A helical minibinder against the CheY-like receiver domain of a response regulator

The surface covered by the binder lay across two helices and the neighbouring loops of the CheY-like receiver domain of a response regulator with a winged-helix DNA-binding domain. It consisted of a nonpolar patch bordered largely by aspartates and glutamates.

Target sequence: MKNLAKTILLVEDNSDDEELTRIAFEESRLANELVVVRDGEEALDYLFGTGRHAGRDLDNMPQLILLDLKLPKVNGHEVLERIRADARTRYIPVVVLTTSSEESDLLGSYDLGANSFIQKPVDFVSFIEAVRQVGAYWLVLNANAPH

Starting binder, 72 residues: SEAEAEFYWILNNMPFSPASRQILRELLEAAKEFLERLRKRLSKERYERVRERTWESLVLFALQQLAEDANQ

Co-folded model of the target and the binder:
């Protein structure tokens, strides 16, 4: 049986910030598929198979969620609360993307169950460290990337 | 930049294990490829911010790696 690549979900409304994260992801050489949603409402629709994501296979949950806290419609704090409240999603590692001026948001996000943080702008090294910290990634830099 | 110079000073002068030095060199090369791809896509101001942040992150990574070597 052909295995589908595991998904990393990026929740980011800013196209410039998305591009940085996508390039960091591409340079990491992870075998995952990057799925991008642009607001908190779409993030919840993706995770729970509603709205434009109705019919999505809910057994195929993301291995990792990269979550901007400042999102239109449903904000990132509410998304994180919803993730942690549901048995199907509560164990998914969440890395919060935030700015340096949001220290109180970082502390609040740990209280809500964030696993790690990347201070924007996203750079390759911060991305690798955050992924390592949540245990979602063996370092590509250990040379033996494929099984 | 100051972070770039700091990274090279740490890499060249601190007692990393051979394995850690190799990890740092590979990470540096990947980070440079990341930055090169960004040069074509970002405004000059945004590129410079990401470049400086990348070097700062490399310094932090190297210091963490040094601490891990000291615990072995």
């Amino acid at each position: 049986m052909k295995n589908l690549a595991k998904t990393i979900l990026l929740v980011e409304d800013n196209s410039d910030d998305e591009e940085l994260t996508r390039i960091a992801f591409e340079e990491s050489r992870l075998a995952n598929e990057l799925v991008v949603v642009r607001d908190g409402e779409e993030a919840l629709d993706y995770l729970f198979g509603t709205g434009r994501h109705a019919g999505r296979d809910l057994d195929n949950m993301p291995q990792l969620i990269l979550l901007d806290l400042k999102l239109p419609k449903v904000n990132g704090h509410e998304v994180l609360e919803r993730i942690r409240a549901d048995a199907r999603t509560r164990y998914i590692p969440v890395v919060v993307l935030t700015t340096s001026s949001e220290e109180s948001d970082l502390l609040g996000s740990y209280d809500l169950g964030a696993n790690s943080f990347i201070q924007k702008p996203v750079d390759f090294v911060s991305f690798i460290e955050a992924v390592r910290q949540v245990g979602a990634y063996w370092l590509v830099l250990n040379a033996n990337a494929p099984h | 930049s100051e972070a770039e110079a700091e990274f090279y000073w740490i890499l060249n002068n601190m007692p990393f294990s051979p394995a850690s030095r190799q990890i740092l060199r590979e990470l540096l090369e990947a980070a440079k490829e990341f930055l090169e791809r960004l040069r074509k896509r970002l405004s000059k101001e945004r590129y410079e911010r990401v470049r400086e942040r990348t070097w700062e992150s490399l310094v932090l990574f190297a210091l963490q790696q040094l601490a891990e070597d000291a615990n072995q």

All structures, and all gains, losses or ties in binding, were computed rather than measured. Each mutant was made from and compared with the template, meaning the best design up to that point. Replacements always refer to the binder.

1. Ala31→Val + Ser57→Val altered the second and third helices. Ala31 had grazed target Phe124 and Val125, while Ser57 had hydrogen-bonded to target Asp123 and Ser126 and rested on Val125. The pair greatly weakened predicted affinity and was dropped. No reliable bound arrangement emerged. Valine cannot make serine's side-chain hydrogen bonds and may have crowded position 31, but the two effects were not separated.

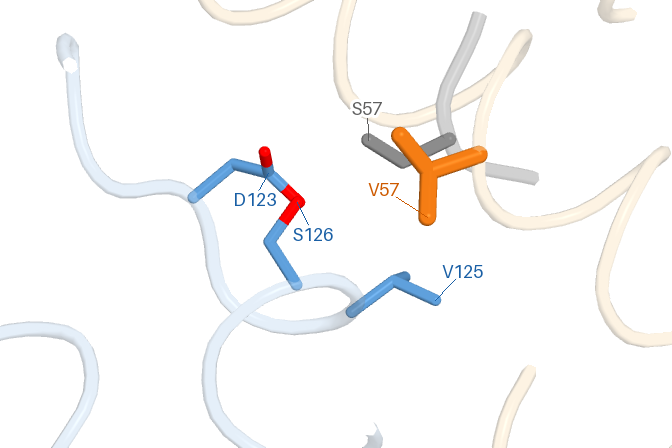
Ser57→Val beside target Asp123, Val125 and Ser126, with the old side chain gray, the new one orange and target residues blue. Dashes in these pictures mark polar contacts in a single prediction; the discussion ignores those that don't recur across predictions.

2. In Glu33→Arg + Leu42→Val, the glutamate had faced the like charge of target Glu27, and the loop leucine had touched target Leu20. What the pair produced was tighter predicted binding, and it became the template. Arg33 formed a salt bridge with target Glu27, despite lying near target Arg29. Val42 had no persistent contact, and binder Leu38 lost target Ile23. Turning repulsion into attraction plausibly helped, although neither replacement was tested alone.

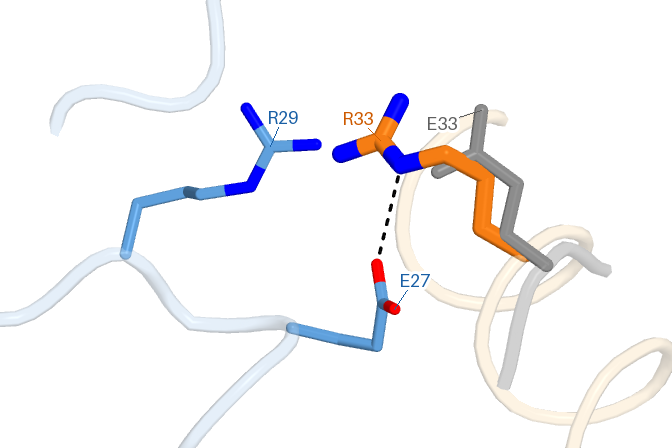
Glu33→Arg beside target Glu27 and Arg29.

3. Arg53→Leu replaced a third-helix residue that had hydrogen-bonded to the backbone of target Gln119 and lain against Asp123. When the binder took it on, the result was essentially no change in modelled binding, and the template stood. Leu53 touched target Pro121 and Asp123, while binder Ala31 gained target Phe124 and binder Leu27 lost target Val125. New nonpolar contact may have offset the missing hydrogen bond.

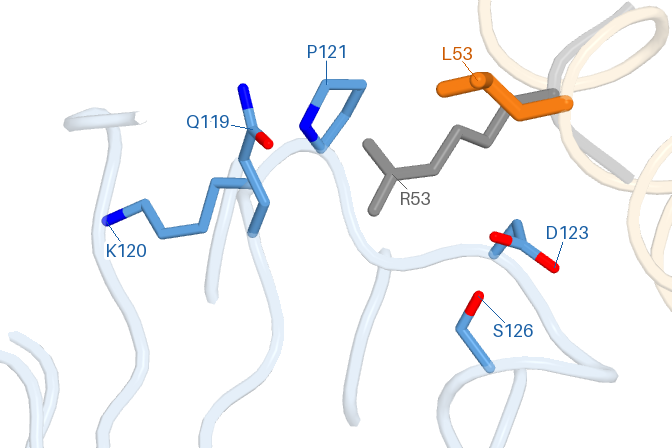
Arg53→Leu beside target Gln119, Pro121 and Asp123.

4. Ala31→Tyr enlarged the second-helix alanine that had lightly touched target Phe124 and Val125. Predicted affinity fell steeply, and the mutant was discarded. It could not be placed reliably on the target. Together with mutant 1, this suggested that the alanine occupied a tight space with little room for a larger side chain.

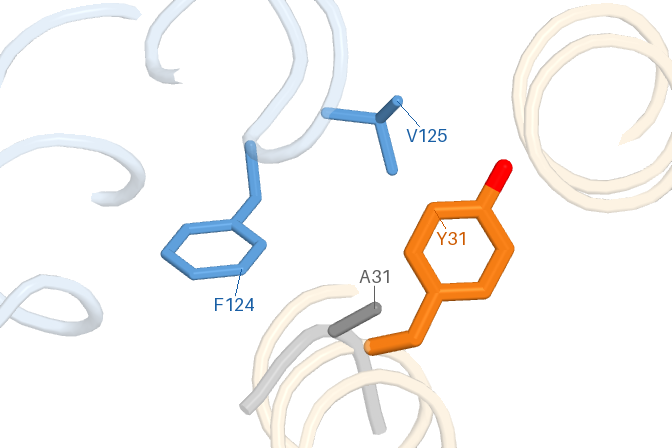
Ala31→Tyr beside target Phe124 and Val125.

5. In Ile23→Met + Gln64→Arg, the second-helix isoleucine had lacked a stable partner, and the third-helix glutamine had just reached target Glu129. These produced tighter computed binding, and both were carried forward. Arg64 made a salt bridge with target Glu129, while Met23 brushed target Arg132. The added charge pair at the acidic border seemed the likelier cause, but its share was not isolated.

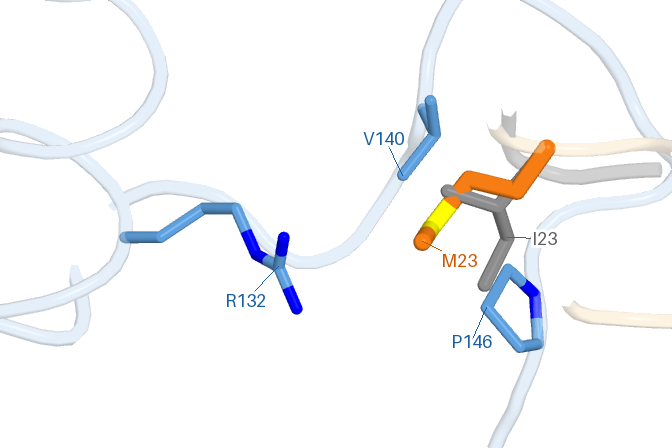
Ile23→Met beside target Arg132, Val140 and Pro146.

6. Phe34→Met + Leu38→Tyr changed successive turns of the second helix. Phe34 had covered target Ile23, Ala24, Glu27, Asp123 and Phe124, and Leu38 had met target Leu20. The result was a large predicted loss of binding, so the template was kept. Met34 reached much the same patch, exchanging target Glu27 for Leu20, and Tyr38 still met Leu20. These contacts did not explain the loss; either the missing ring at 34 or the added bulk at 38 could have contributed.

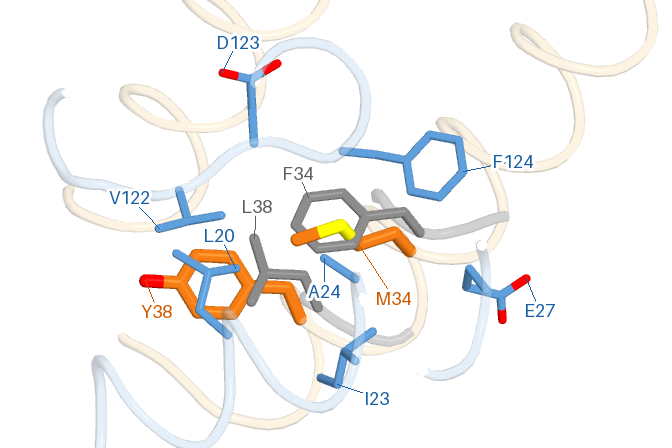
Phe34→Met + Leu38→Tyr beside target Leu20, Ile23, Ala24, Glu27, Asp123 and Phe124.

7. Glu26→Arg reversed the charge of a second-helix residue in slight contact with target Leu141. It weakened predicted affinity and was not retained. Arg26 only skimmed target Val140, Leu141 and Asn142. Such faint contacts offered no clear explanation, although this arginine, unlike those at 33 and 64, found no acidic partner on the target.

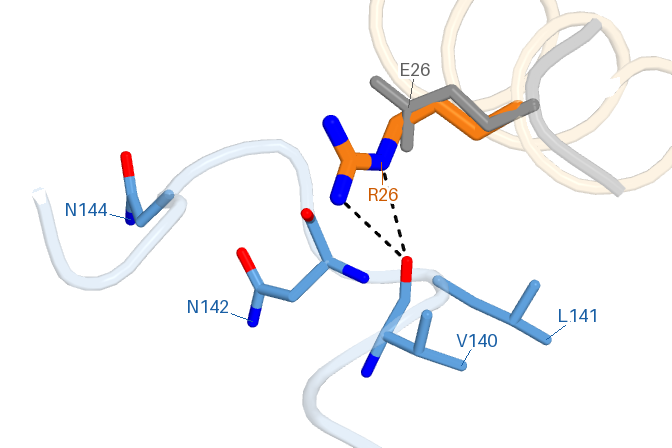
Glu26→Arg beside target Val140, Leu141 and Asn142.

8. Arg33→Gln neutralised the residue that had paired with target Glu27 near Arg29. What it produced was practically unaltered binding in the model, and Arg33 stayed. Gln33 scarcely reached target Glu27. Elsewhere, binder Arg41 gained a salt bridge with target Glu26, while binder Leu27, Arg37 and Arg53 shed contacts. Any benefit from position 33 in mutant 2 therefore probably owed more to removing the glutamate than to forming a bridge.

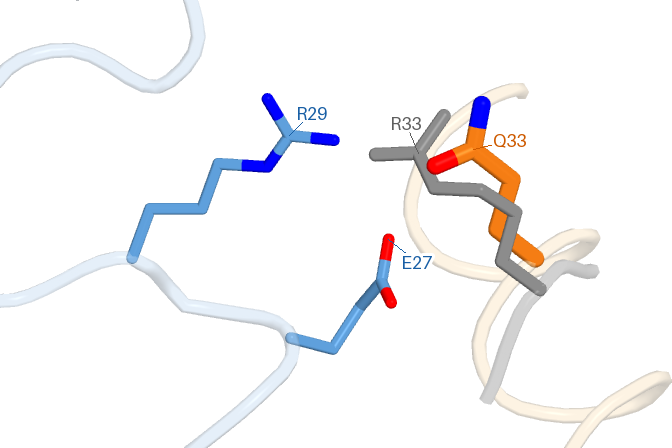
Arg33→Gln beside target Glu27 and Arg29.

9. In Met23→Ile + Val50→Ser, the methionine had grazed target Arg132, and the third-helix valine had nestled against target Leu20, Pro121 and Asp123. With both in place, the binder suffered a large predicted loss of binding, and neither was kept. Binder Ile23 again had no lasting contact, and Ser50 hydrogen-bonded to the backbone of target Val122. That bond, even with new contacts at binder Phe34 and Val42, probably repaid little of the lost nonpolar packing, though the reversion at 23 may also have mattered.

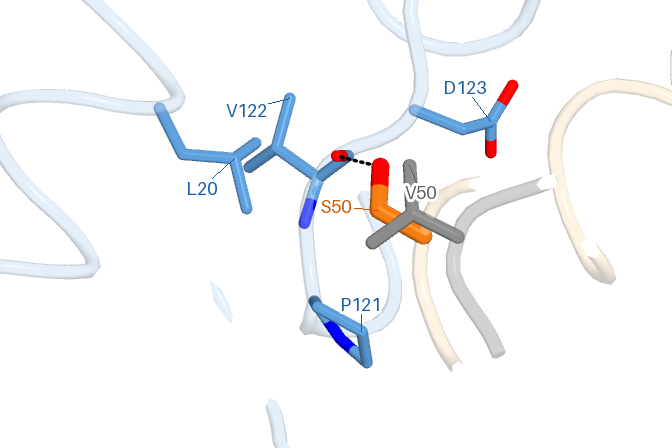
Val50→Ser beside target Leu20, Pro121, Val122 and Asp123.

10. Leu38→Lys + Arg41→His altered the end of the second helix, where the leucine had leaned on target Leu20 and the arginine had formed a salt bridge with target Glu19. Computed affinity was sharply weakened, and the template stood. The model gave no dependable complex. A charge beside the nonpolar patch, loss of the bridge, or both could have been responsible.

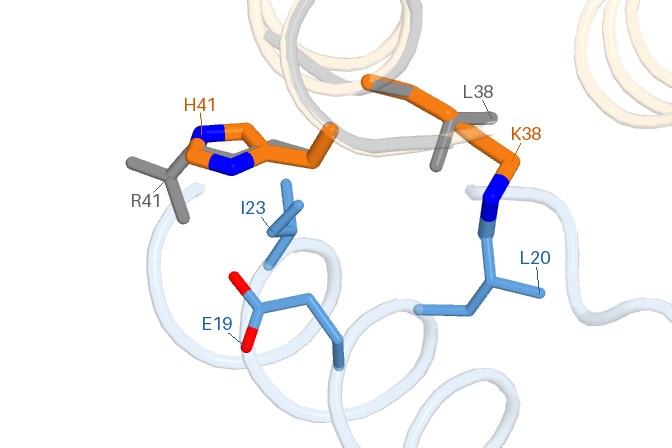
Leu38→Lys + Arg41→His beside target Glu19, Leu20 and Ile23.

11. Leu58→Tyr replaced a third-helix residue lying on target Val125. It produced about the same predicted binding and was not adopted. Tyr58 kept that contact, while binder Thr54 gained target Asp123 and binder Arg53 lost a hydrogen bond to the backbone of target Pro121. The position apparently had room for a ring but drew no advantage from it.

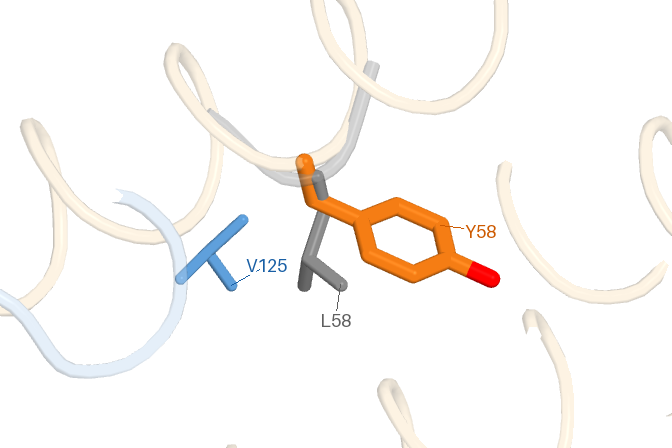
Leu58→Tyr beside target Val125.

12. Leu38→Ala shortened the second-helix side chain resting on target Leu20. When the binder took it on, the result was a predicted improvement in binding, and this mutant became the template. Ala38 only brushed target Leu20 and Ile23, but binder Phe34 now reached target Leu20, and binder Val42 met target Asp16 and Glu19. Binder Leu27 lost target Ile128. The smaller residue probably let its neighbours settle closer, a reading consistent with the losses in the paired mutants carrying tyrosine or lysine here.

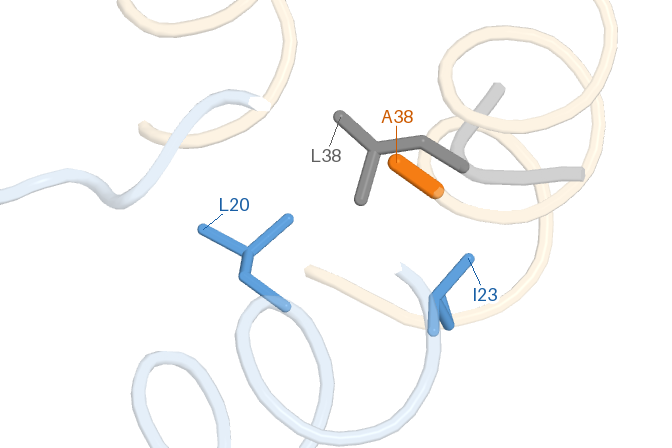
Leu38→Ala beside target Leu20 and Ile23.

13. In Arg41→Phe + Arg53→Val, Arg41 had lain along target Glu19 and Ile23, while Arg53 had touched target Gln119 and Asp123 and bonded to the former's backbone. The pair lowered predicted affinity and was set aside. Phe41 retained only target Glu19, and Val53 met target Pro121 and Asp123. In the binder's loop, Val42 lost target Glu19 and Ser43 lost its hydrogen bonding to target Asp16. Since leucine had been tolerated at 53, a disturbance spreading from position 41 was a plausible but unproven cause.

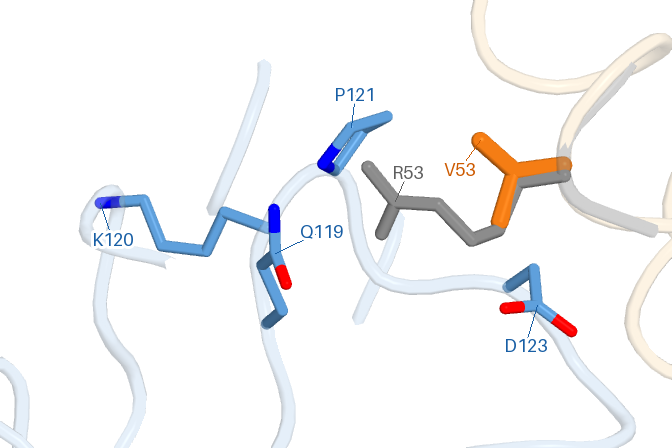
Arg53→Val beside target Gln119, Pro121 and Asp123.

14. Phe34→Tyr added a hydroxyl to the ring seated among target Leu20, Ile23, Ala24, Asp123 and Phe124. What followed was essentially unaltered computed binding, and Phe34 remained. Tyr34 preserved those contacts and hydrogen-bonded to the backbone of target Val122. The new bond may merely have repaid the cost of stripping water from the hydroxyl.

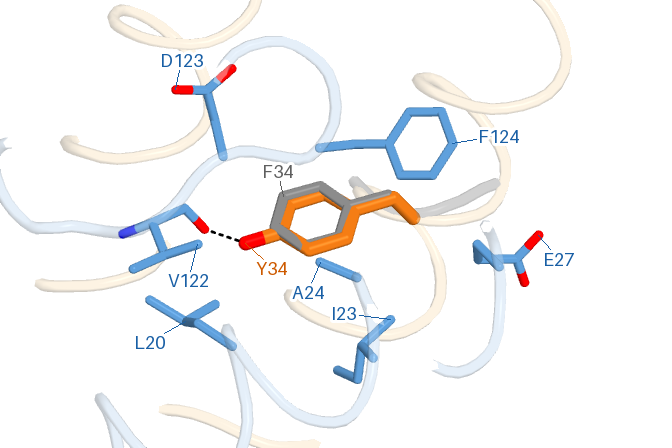
Phe34→Tyr beside target Leu20, Ile23, Ala24, Val122, Asp123 and Phe124.

15. Arg53→Tyr + Phe61→Val changed the third helix, where the arginine had engaged target Gln119 and Asp123 and the phenylalanine had covered target Val125 and Glu129. The result was no appreciable change in predicted binding, and the template was kept. Tyr53 hydrogen-bonded to target Gln119 and spread over Lys120, Pro121 and Asp123. Val61 retained only target Glu129, and binder Arg64 came near the like-charged target Arg132. Gains and losses may have cancelled, or both positions may simply have been permissive.

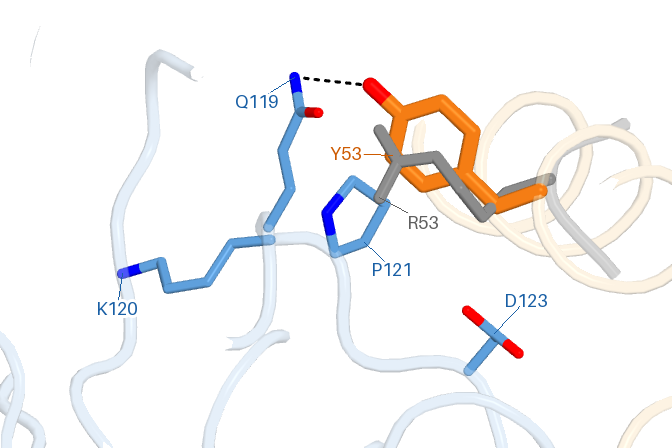
Arg53→Tyr beside target Gln119, Lys120, Pro121 and Asp123.

16. Phe61→Asn put a small polar residue in place of the ring over target Val125 and Glu129. It left predicted affinity about as it was and was not carried forward. Asn61 gave up the packing and hydrogen-bonded to target Glu129, suggesting that either kind of contact could serve here.

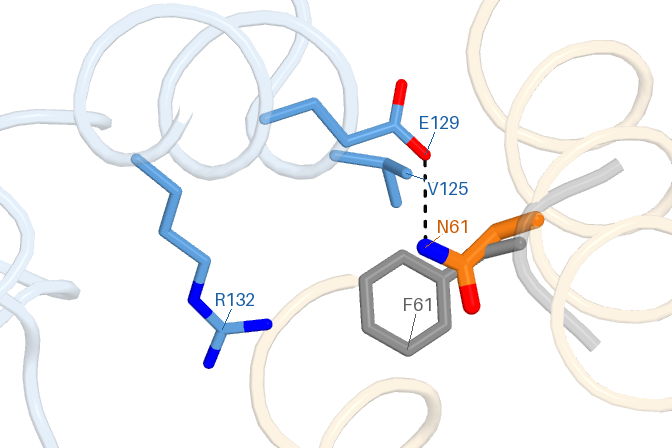
Phe61→Asn beside target Val125, Glu129 and Arg132.

The best design was mutant 12, carrying Ile23→Met + Glu33→Arg + Leu38→Ala + Leu42→Val + Gln64→Arg. Its predicted binding was far better than that of the starting binder, and its interface was modelled with confidence.

Final sequence: SEAEAEFYWILNNMPFSPASRQMLRELLEAAKRFLERARKRVSKERYERVRERTWESLVLFALRQLAEDANQ

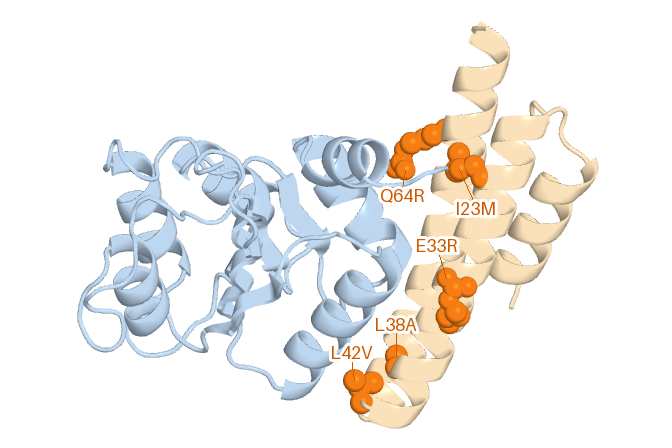
The whole final complex, with the target pale blue, the binder pale orange and side chains that differ from the start as orange spheres.

The predictions favored a closely fitted nonpolar centre: an aromatic ring at binder position 34, valine at 50 against target Leu20 and Pro121, and binder Leu27, Ala30 and Leu58 over target Phe124 and Val125. Alanine was preferred at binder positions 31 and 38. Around this centre, the favored binder met the acidic border with arginines at 37, 41, 46 and 64, hydrogen-bonding serines at 43 and 57, and arginine or glutamine at 33, although several of these roles rested only on modelled contacts or paired replacements. Positions 53, 58 and 61 accepted varied side chains. The predictions argued against bulk at 31 and arginine at 26 and, less certainly, against glutamate at 33, large or charged residues at 38, a polar residue at 50, and giving up binder Arg41 or Ser57.